The target is a DUF559 domain-containing protein from Alphaproteobacteria; the sequence used here may represent one domain of it.

Target sequence: MSRSDRAAARNVAVLRARALRRTPSLPEGLLWQVLRTRPGDLKFRFQHPFERCTVDFYCPAARMVVEVDGDSHTMGSNPQRDAARDRWLATKGLHVLRFDAADVLRDVESVLRAILLAARR

The site is largely helical. It comprises the stretch from Thr23 to Gly40, a second stretch running from Ala101 to Leu116, and the loop residue Gly70.

The binder is an antibody Fv of 236 residues. Its heavy and light chain residues are marked HC and LC and numbered sequentially along each chain, rather than by an antibody scheme. Residues without a chain label belong to the target.

Starting design: VH: EVQLQQSGPGLVKPSQTLSLTCAISGDSISTKFSLWNWIRQSPSRGLEWLGRTFYDNGWSNDYAVSVKSRITINPDTSKNQFSLQLNSVTPEDTAVYYCARRMLIKLSDGPSEAEVVWGQGTMVTVSS VL: QAVVTQPASVSGSPGQSITISCTGTSSDVEGLGLVSWYQQHPGKAPKLIIYEVSKRPSGISYRFSGSKSGNTASLTISGLQAEDEANYYCSSFSFRFSFGGGTKVTVL

Computed backbone of the complex, before any changes:
Amino acid sequence: MSRSDRAAARNVAVLRARALRRTPSLPEGLLWQVLRTRPGDLKFRFQHPFERCTVDFYCPAARMVVEVDGDSHTMGSNPQRDAARDRWLATKGLHVLRFDAADVLRDVESVLRAILLAARR
Amino acid sequence: EVQLQQSGPGLVKPSQTLSLTCAISGDSISTKFSLWNWIRQSPSRGLEWLGRTFYDNGWSNDYAVSVKSRITINPDTSKNQFSLQLNSVTPEDTAVYYCARRMLIKLSDGPSEAEVVWGQGTMVTVSS
Amino acid sequence: QAVVTQPASVSGSPGQSITISCTGTSSDVEGLGLVSWYQQHPGKAPKLIIYEVSKRPSGISYRFSGSKSGNTASLTISGLQAEDEANYYCSSFSFRFSFGGGTKVTVL
Repeated sequence: MSRSDRAAARNVAVLRARALRRTPSLPEGLLWQVLRTRPGDLKFRFQHPFERCTVDFYCPAARMVVEVDGDSHTMGSNPQRDAARDRWLATKGLHVLRFDAADVLRDVESVLRAILLAARR
Repeated sequence: EVQLQQSGPGLVKPSQTLSLTCAISGDSISTKFSLWNWIRQSPSRGLEWLGRTFYDNGWSNDYAVSVKSRITINPDTSKNQFSLQLNSVTPEDTAVYYCARRMLIKLSDGPSEAEVVWGQGTMVTVSS
Repeated sequence: QAVVTQPASVSGSPGQSITISCTGTSSDVEGLGLVSWYQQHPGKAPKLIIYEVSKRPSGISYRFSGSKSGNTASLTISGLQAEDEANYYCSSFSFRFSFGGGTKVTVL
């Protein structure tokens, strides 16, 4: 496969990811408003595509994925699907942090602090 | 182009309920990511956030701890308005009251959306 | 109730530059989120003049600029004019929408 073929394939993947992006939930949007400012000099990417999944937030420098889970009181969870996804991400050398939507709404500053502390390790 | 127009009485007797209304034009009260706030201002306390209502898969309210026992904020989608009710007022509740729309999340890079739009303010005096 | 602290007053002569500080109460979180600045003349509603630390809404004079270093945000007014005499409030980003105590700017 030529170099130009690989570049074209990456461009198609980027365009497809943009077309598949969904409107964020309010907790995801709230967290993104903070993370997009590059806190701690860290760059985060919103709704970042990997081969088998799209994650809420990705920090390449910290090799870290951040996920906002729905309110467990009002929405069902799928722990087996989440665990399989986390295992796959771990095979890529990525750490996954998960936060409840309610915690993000209650205190986004504490969530940010936890993210920054985890990124330093 | 979002505009907020306030209405309500400027004089309220102690122990009664303060009631104000904020009418919205140029946008829907149900717009996702819009937070519809009440804020008051007095010389002694400056700008003080009281609470808000917002729509995110249903209506939710959030109130400041200092007034949580006395405050109600209600959306009215049919009139595109939201209201403030503050019960059991005292002279310490005398202030200029503002409604404000806060756009929490920008979905585009457009420069035209203001982060916050304020109503004109309503002076409310609590006195016998 | 304010999460941030401002000086009570600042003064300057016409044509000078002045700076108003806004310092977060938590020093261990870089850039306590996004900072906004509001100008308020007597009898009027607050007016947004700076958002996201340094951005100006349409119609706001370039004489107003914002910056942040560490846990302190700053509003600078260059070419000070009589109409700049007002109260100025900073607000750090939070879900609950909080304000500093305000700074009265006097033009001498």

All structures and binding effects described here are predictions, and none has been measured. Each mutant is built on and compared with the baseline, the best design up to that point. The first baseline is the starting design, which has no reliable placement on the target.

The first mutant combines HC Phe33Tyr with LC Phe93Gly and is inferior by the score. The edits add a hydroxyl to a CDR-H1 ring and remove a ring from CDR-L3. The binder's position is uncertain both before and after, so no contact can account for the result.

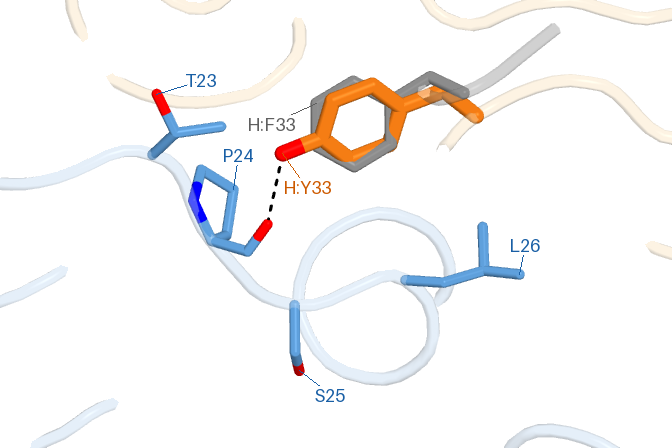
HC Phe33Tyr is shown with target Thr23, Pro24, Ser25 and Leu26; in all close-ups the old side chain is gray, the new one orange and target residues blue. Only one of the repeated predictions is pictured each time, with dashes for its possible hydrogen bonds; the text goes by what most predictions agree on, which may be fewer bonds.

HC Asp56Gly together with LC Leu32Phe also scores as inferior. CDR-H2 loses a negative charge and CDR-L1 gains an aromatic ring, but the complex remains poorly defined, and the two effects cannot be separated.

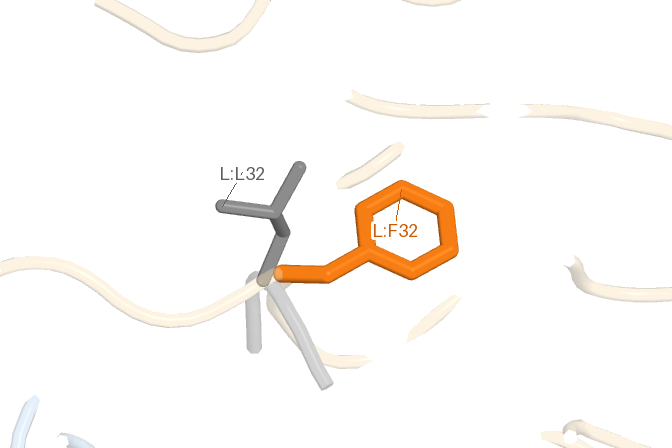
LC Leu32Phe is shown with the old binder laid onto the new pose and no target residue near enough to draw.

Pairing HC Phe54Gly with HC Leu107Lys gives a mutant inferior to the baseline. Both edits reduce hydrophobic surface, in CDR-H2 and CDR-H3 respectively. Such surface often drives association, but without a dependable pose that explanation is conjecture.

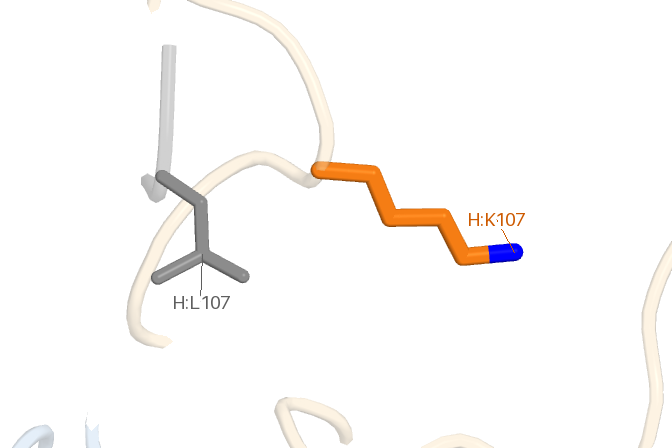
HC Leu107Lys is shown with the old binder superposed on the new pose and no target residue within drawing range.

With HC Phe33Asp and HC Leu104Phe, the design is inferior by the score. A carboxylate replaces a ring in CDR-H1, while CDR-H3 gains a bulkier hydrophobic group. Neither position can be assigned a trustworthy partner.

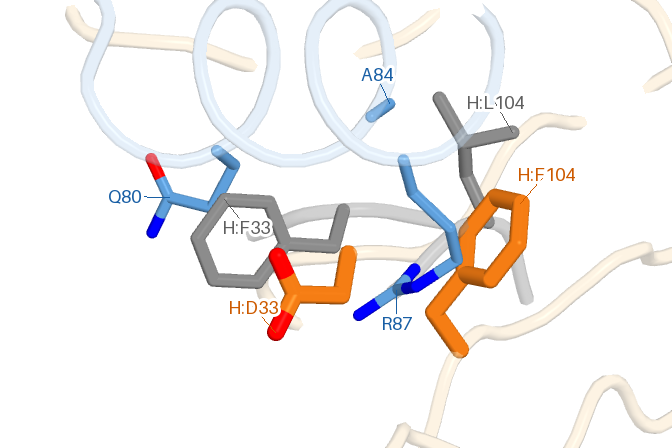
HC Leu104Phe and HC Phe33Asp are shown with target Gln80, Ala84 and Arg87, the old binder being laid onto the new pose.

LC Val29Gln plus LC Glu52Asp proves inferior. The first edit makes a CDR-L1 position polar, and the second shortens an acidic CDR-L2 side chain while keeping its charge. The placement is still too uncertain to suggest a cause.

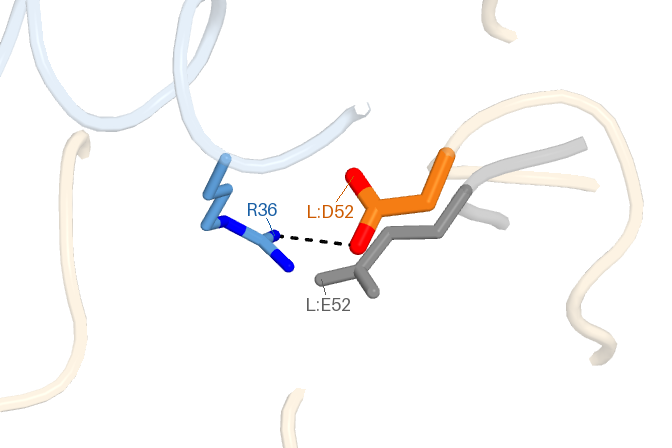
LC Glu52Asp is shown with target Arg36.

HC Asp56Asn and LC Phe95Leu yield a mutant that is inferior by the score. These fairly conservative edits neutralize a CDR-H2 charge and trade a CDR-L3 ring for an aliphatic group. No settled binding mode emerges, and the baseline remains the starting design.

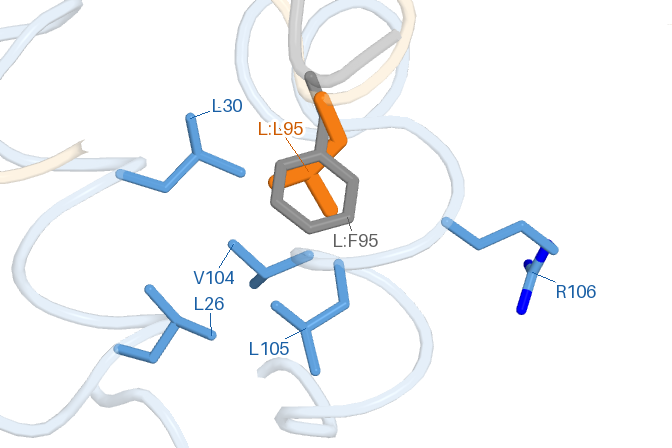
LC Phe95Leu is shown with target Leu26, Leu30, Val104, Leu105 and Arg106.

The single edit LC Gly33Asn is superior by the score. The binder, previously unplaced, now adopts an interpretable pose in which LC Asn33 of CDR-L1 rests against Thr37. Glycine offers no side chain and leaves a loop flexible, so asparagine may help both by supplying a small polar contact at the end of the target helix and by restricting the loop. This mutant becomes the baseline.

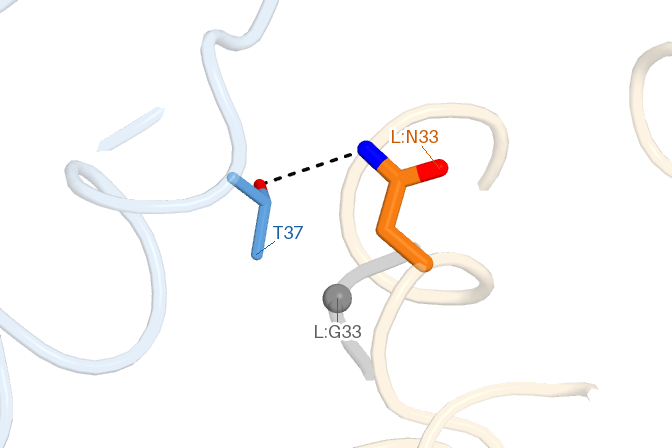
LC Gly33Asn is shown with target Thr37.

HC Leu104Val combined with LC Gly31Leu is superior to that baseline. In CDR-H3, HC Leu104 lies against Leu26 and Leu30; the shorter valine keeps both contacts and adds Gly29, whose lack of a side chain may allow a close approach. In CDR-L1, LC Gly31 has no consistent partner, whereas LC Leu31 meets Leu116 and forms a backbone-to-backbone hydrogen bond with Gly40, taking over both roles from LC Glu30. Leucine is plausibly a better neighbor than glutamate for the nonpolar Leu116.

The pose also shifts. LC Leu32 reaches Leu112, LC Phe95 reaches Val108, and LC Asn33 hydrogen bonds to the Thr37 backbone, while HC Leu107 leaves Pro24. Broader hydrophobic contact may explain the gain, though neither edit can be credited alone. Both are carried forward.

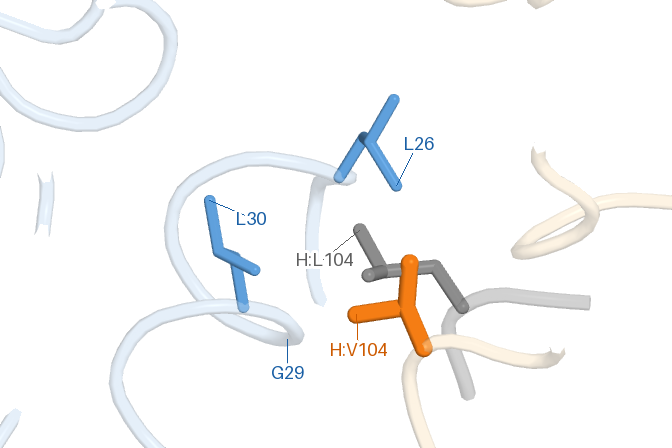
HC Leu104Val is shown with target Leu26, Gly29 and Leu30.

HC Gly58Glu makes the design inferior by the score. Neither residue at this CDR-H2 position touches the target consistently. Elsewhere, HC Asp56 gains a hydrogen bond to the Leu26 backbone, HC Leu107 returns to Pro24, and LC Asn33 leans on Thr37. These additions do not explain the decline; the loop may simply need the flexibility of glycine.

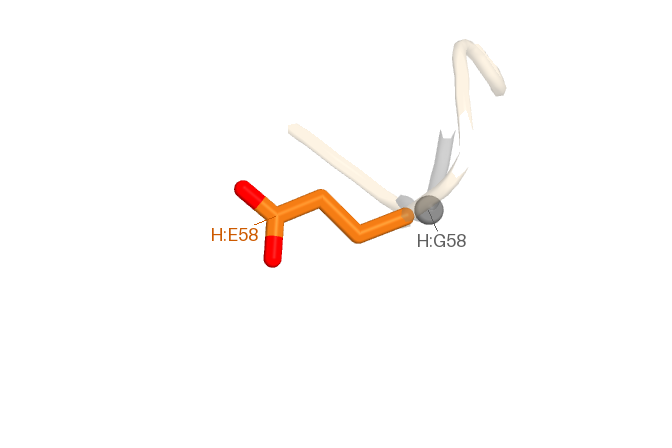
HC Gly58Glu is shown with no target residue close enough to draw.

A mutant carrying HC Ile105Leu and LC Leu34Tyr is inferior. HC Ile105 only grazes Gly29, Trp32 and Gln33, whereas leucine sits against Pro24, Gly29 and Trp32. In CDR-L1, tyrosine gives up the contacts of LC Leu34 with Val34 and Thr37 to touch and hydrogen bond with Gln33. Despite some further gains, the light chain loses its Gly40 hydrogen bond and its contacts with Leu112 and Val108. The larger ring may displace the light chain, although the paired edit leaves this unproven.

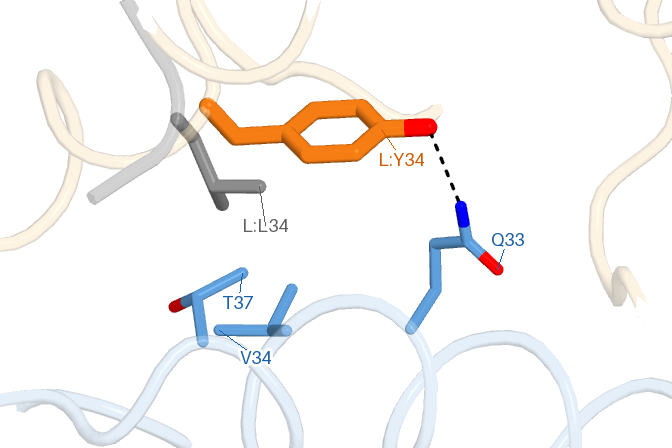
LC Leu34Tyr is shown with target Gln33, Val34 and Thr37.

When HC Ile105Leu is paired with HC Lys106Val, the mutant is about equal to the baseline by the score. Here leucine only brushes Gly29 and Gln33, and valine loses the faint contact of HC Lys106 with Gln33. LC Asn33 gains a hydrogen bond to the Arg38 backbone. Both CDR-H3 positions appear peripheral, which would explain the tolerance. The baseline is retained.

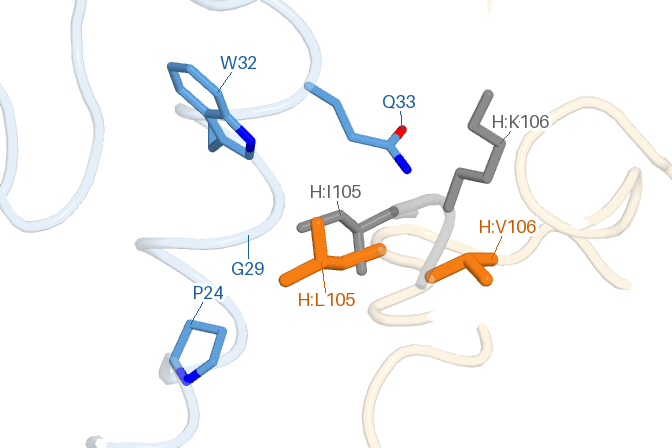
HC Ile105Leu and HC Lys106Val are shown with target Pro24, Gly29, Trp32 and Gln33.

The score places HC Asn57Phe as inferior. HC Asn57, in CDR-H2, lies against His73 and hydrogen bonds to it through its own backbone, while phenylalanine finds no lasting partner. HC Ile105 settles onto Gln33, but LC Phe95 leaves Val108. A hydrophobic ring seems poorly suited to this polar edge of the interface.

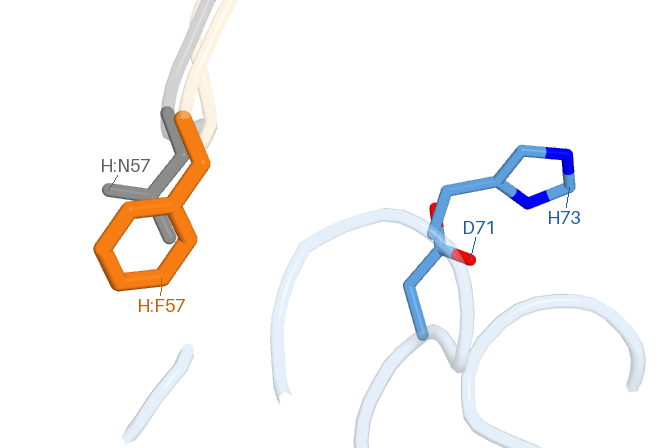
HC Asn57Phe is shown with target Asp71 and His73.

HC Ile105Leu with LC Glu52Gln is inferior by the score. The leucine contacts Gly29 and Trp32. LC Glu52 forms a salt bridge with Arg36, which the similarly sized but neutral glutamine scarcely reaches. The Gly40 hydrogen bond is lost, and LC Phe95 exchanges Val108 for Leu26. Because HC Ile105Leu is tolerated alongside HC Lys106Val, loss of the charge pair is the likelier cause.

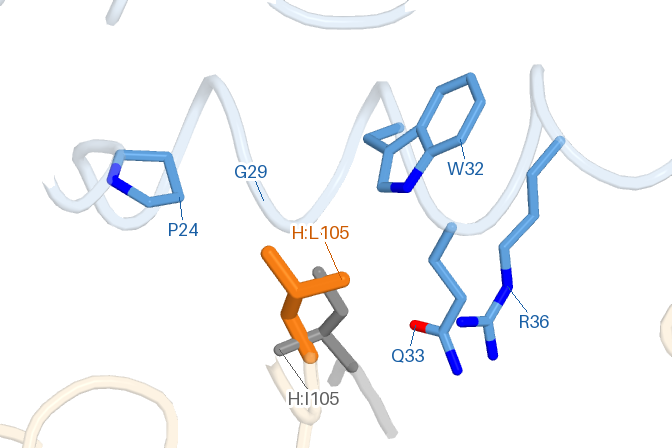
HC Ile105Leu is shown with target Pro24, Gly29, Trp32, Gln33 and Arg36.

HC Ile105Gln and LC Phe95Trp together leave the score essentially unchanged. Glutamine turns a marginal contact into packing against Gln33 and Arg36, with a hydrogen bond to the latter. Tryptophan preserves the contacts of LC Phe95 with Leu30 and Val108, and hydrogen bonds to the Leu105 backbone and, through its own backbone, to Glu109. HC Leu107 also gains partners, while LC Leu32 loses Leu112. The extra contacts bring no net predicted benefit, perhaps because new hydrogen bonds must repay the cost of displacing water. Neither edit is kept.

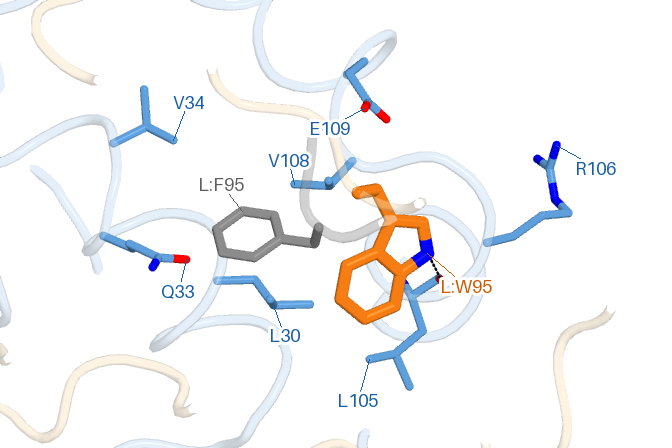
LC Phe95Trp is shown with target Leu30, Gln33, Val34, Leu105, Arg106, Val108 and Glu109.

Introducing HC Phe54Trp produces an inferior mutant. Both rings contact Leu26 and Leu105, so the larger one adds no partner, and LC Phe95 again parts from Val108. Extra bulk in CDR-H2 may nudge the binder enough to loosen the neighboring CDR-L3.

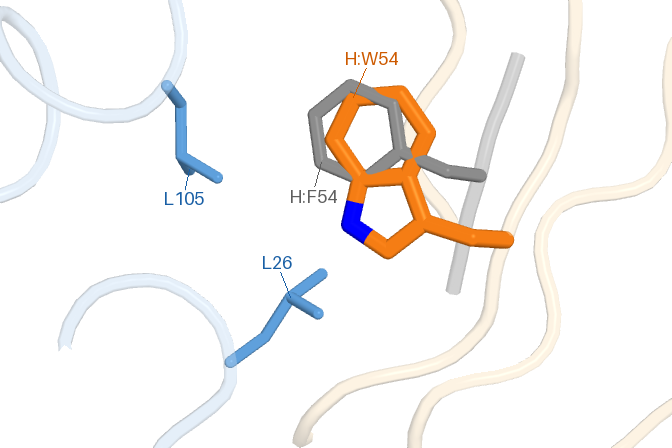
HC Phe54Trp is shown with target Leu26 and Leu105.

LC Leu34Tyr combined with LC Phe95Ile is far inferior by the score. Tyrosine again trades Val34 and Thr37 for a hydrogen bond to Gln33, and isoleucine keeps Leu30 but touches Leu105 instead of Val108. CDR-L1 loses its hydrogen bonds to the Gly40 and Thr37 backbones and its contact with Leu112. LC Glu30 gains Pro39, Leu116 and a salt bridge with Arg120, evidently without compensating. Both tyrosine-bearing mutants thus disturb CDR-L1 similarly, and removing the CDR-L3 ring may deepen the loss here.

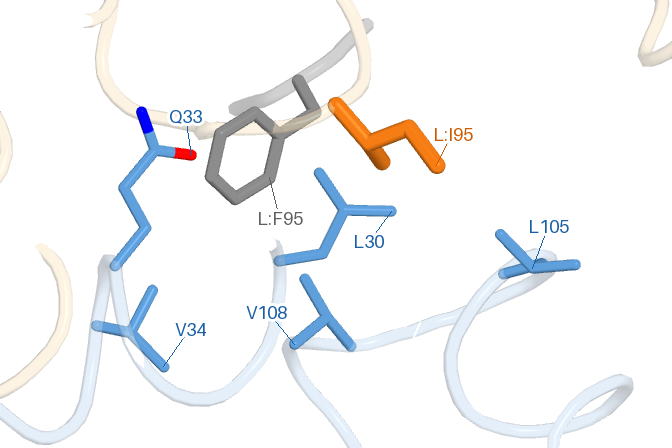
LC Phe95Ile is shown with target Leu30, Gln33, Val34, Leu105 and Val108.

HC Asp56Tyr together with LC Phe93Gly is superior by the score. HC Asp56 touches only Leu26, whereas tyrosine spans Leu26, Pro27, Ala101 and Leu105, a nonpolar patch that should suit a ring better than a carboxylate. LC Phe93 contacts Val34, Val108 and Glu109, while glycine merely skims Glu109. However, LC Ser94 now hydrogen bonds to Glu109 through its backbone, suggesting that CDR-L3 has room to resettle. LC Asn33 also packs against Thr37 as LC Leu34 leaves it. LC Phe93Gly appears in the inferior first mutant too, with a different partner and background, so its own contribution is unresolved. Both edits are kept.

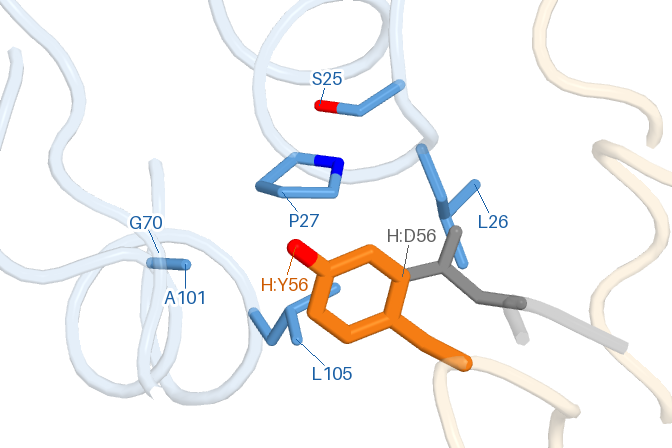
HC Asp56Tyr is shown with target Ser25, Leu26, Pro27, Gly70, Ala101 and Leu105.

This mutant is the best design overall. It carries HC Asp56Tyr, HC Leu104Val, LC Gly31Leu, LC Gly33Asn and LC Phe93Gly, and is far superior to the start by the score, although its predicted interface is only moderately confident.

Final design: VH: EVQLQQSGPGLVKPSQTLSLTCAISGDSISTKFSLWNWIRQSPSRGLEWLGRTFYYNGWSNDYAVSVKSRITINPDTSKNQFSLQLNSVTPEDTAVYYCARRMVIKLSDGPSEAEVVWGQGTMVTVSS VL: QAVVTQPASVSGSPGQSITISCTGTSSDVELLNLVSWYQQHPGKAPKLIIYEVSKRPSGISYRFSGSKSGNTASLTISGLQAEDEANYYCSSGSFRFSFGGGTKVTVL

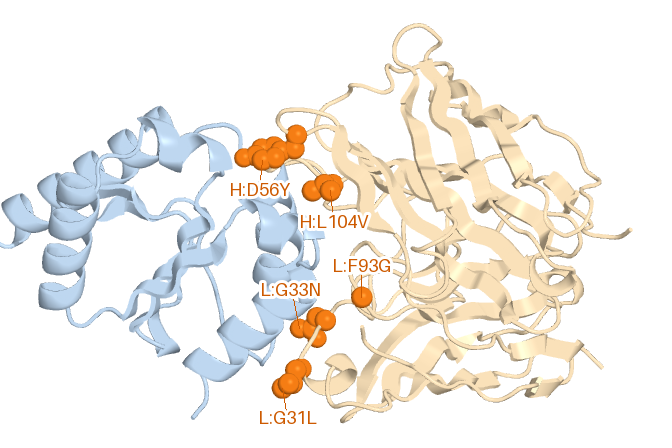
The final complex is shown with the target in pale blue, the binder in pale orange and side chains that differ from the start as orange spheres.

For this target, the predictions favor a hydrophobic core of carefully sized side chains. Leu26 and its neighbors Pro24, Pro27, Ala101 and Leu105 accommodate the aromatic HC Phe33, HC Phe54 and HC Tyr56, while the compact HC Val104 fits against Leu26, Gly29 and Leu30. Leu30 and Val108 favor an aromatic residue at LC position 95, and Val34 and Leu112 suit LC Leu34 and LC Leu32.

Around this core, the predictions favor LC Asn33 against the Thr37 and Arg38 backbones, the backbone hydrogen bond from LC Leu31 to Gly40, and acidic partners for target arginines: LC Glu52 for Arg36 and LC Asp28 for Arg113, the latter untested by any edit. They disfavor tryptophan at HC position 54, phenylalanine at HC position 57 and glutamate at HC position 58, and, on the evidence of paired edits, tyrosine at LC position 34 and loss of the charge at LC position 52. New peripheral contacts offer little predicted benefit when the light chain gives up Val108 or Gly40 to make them.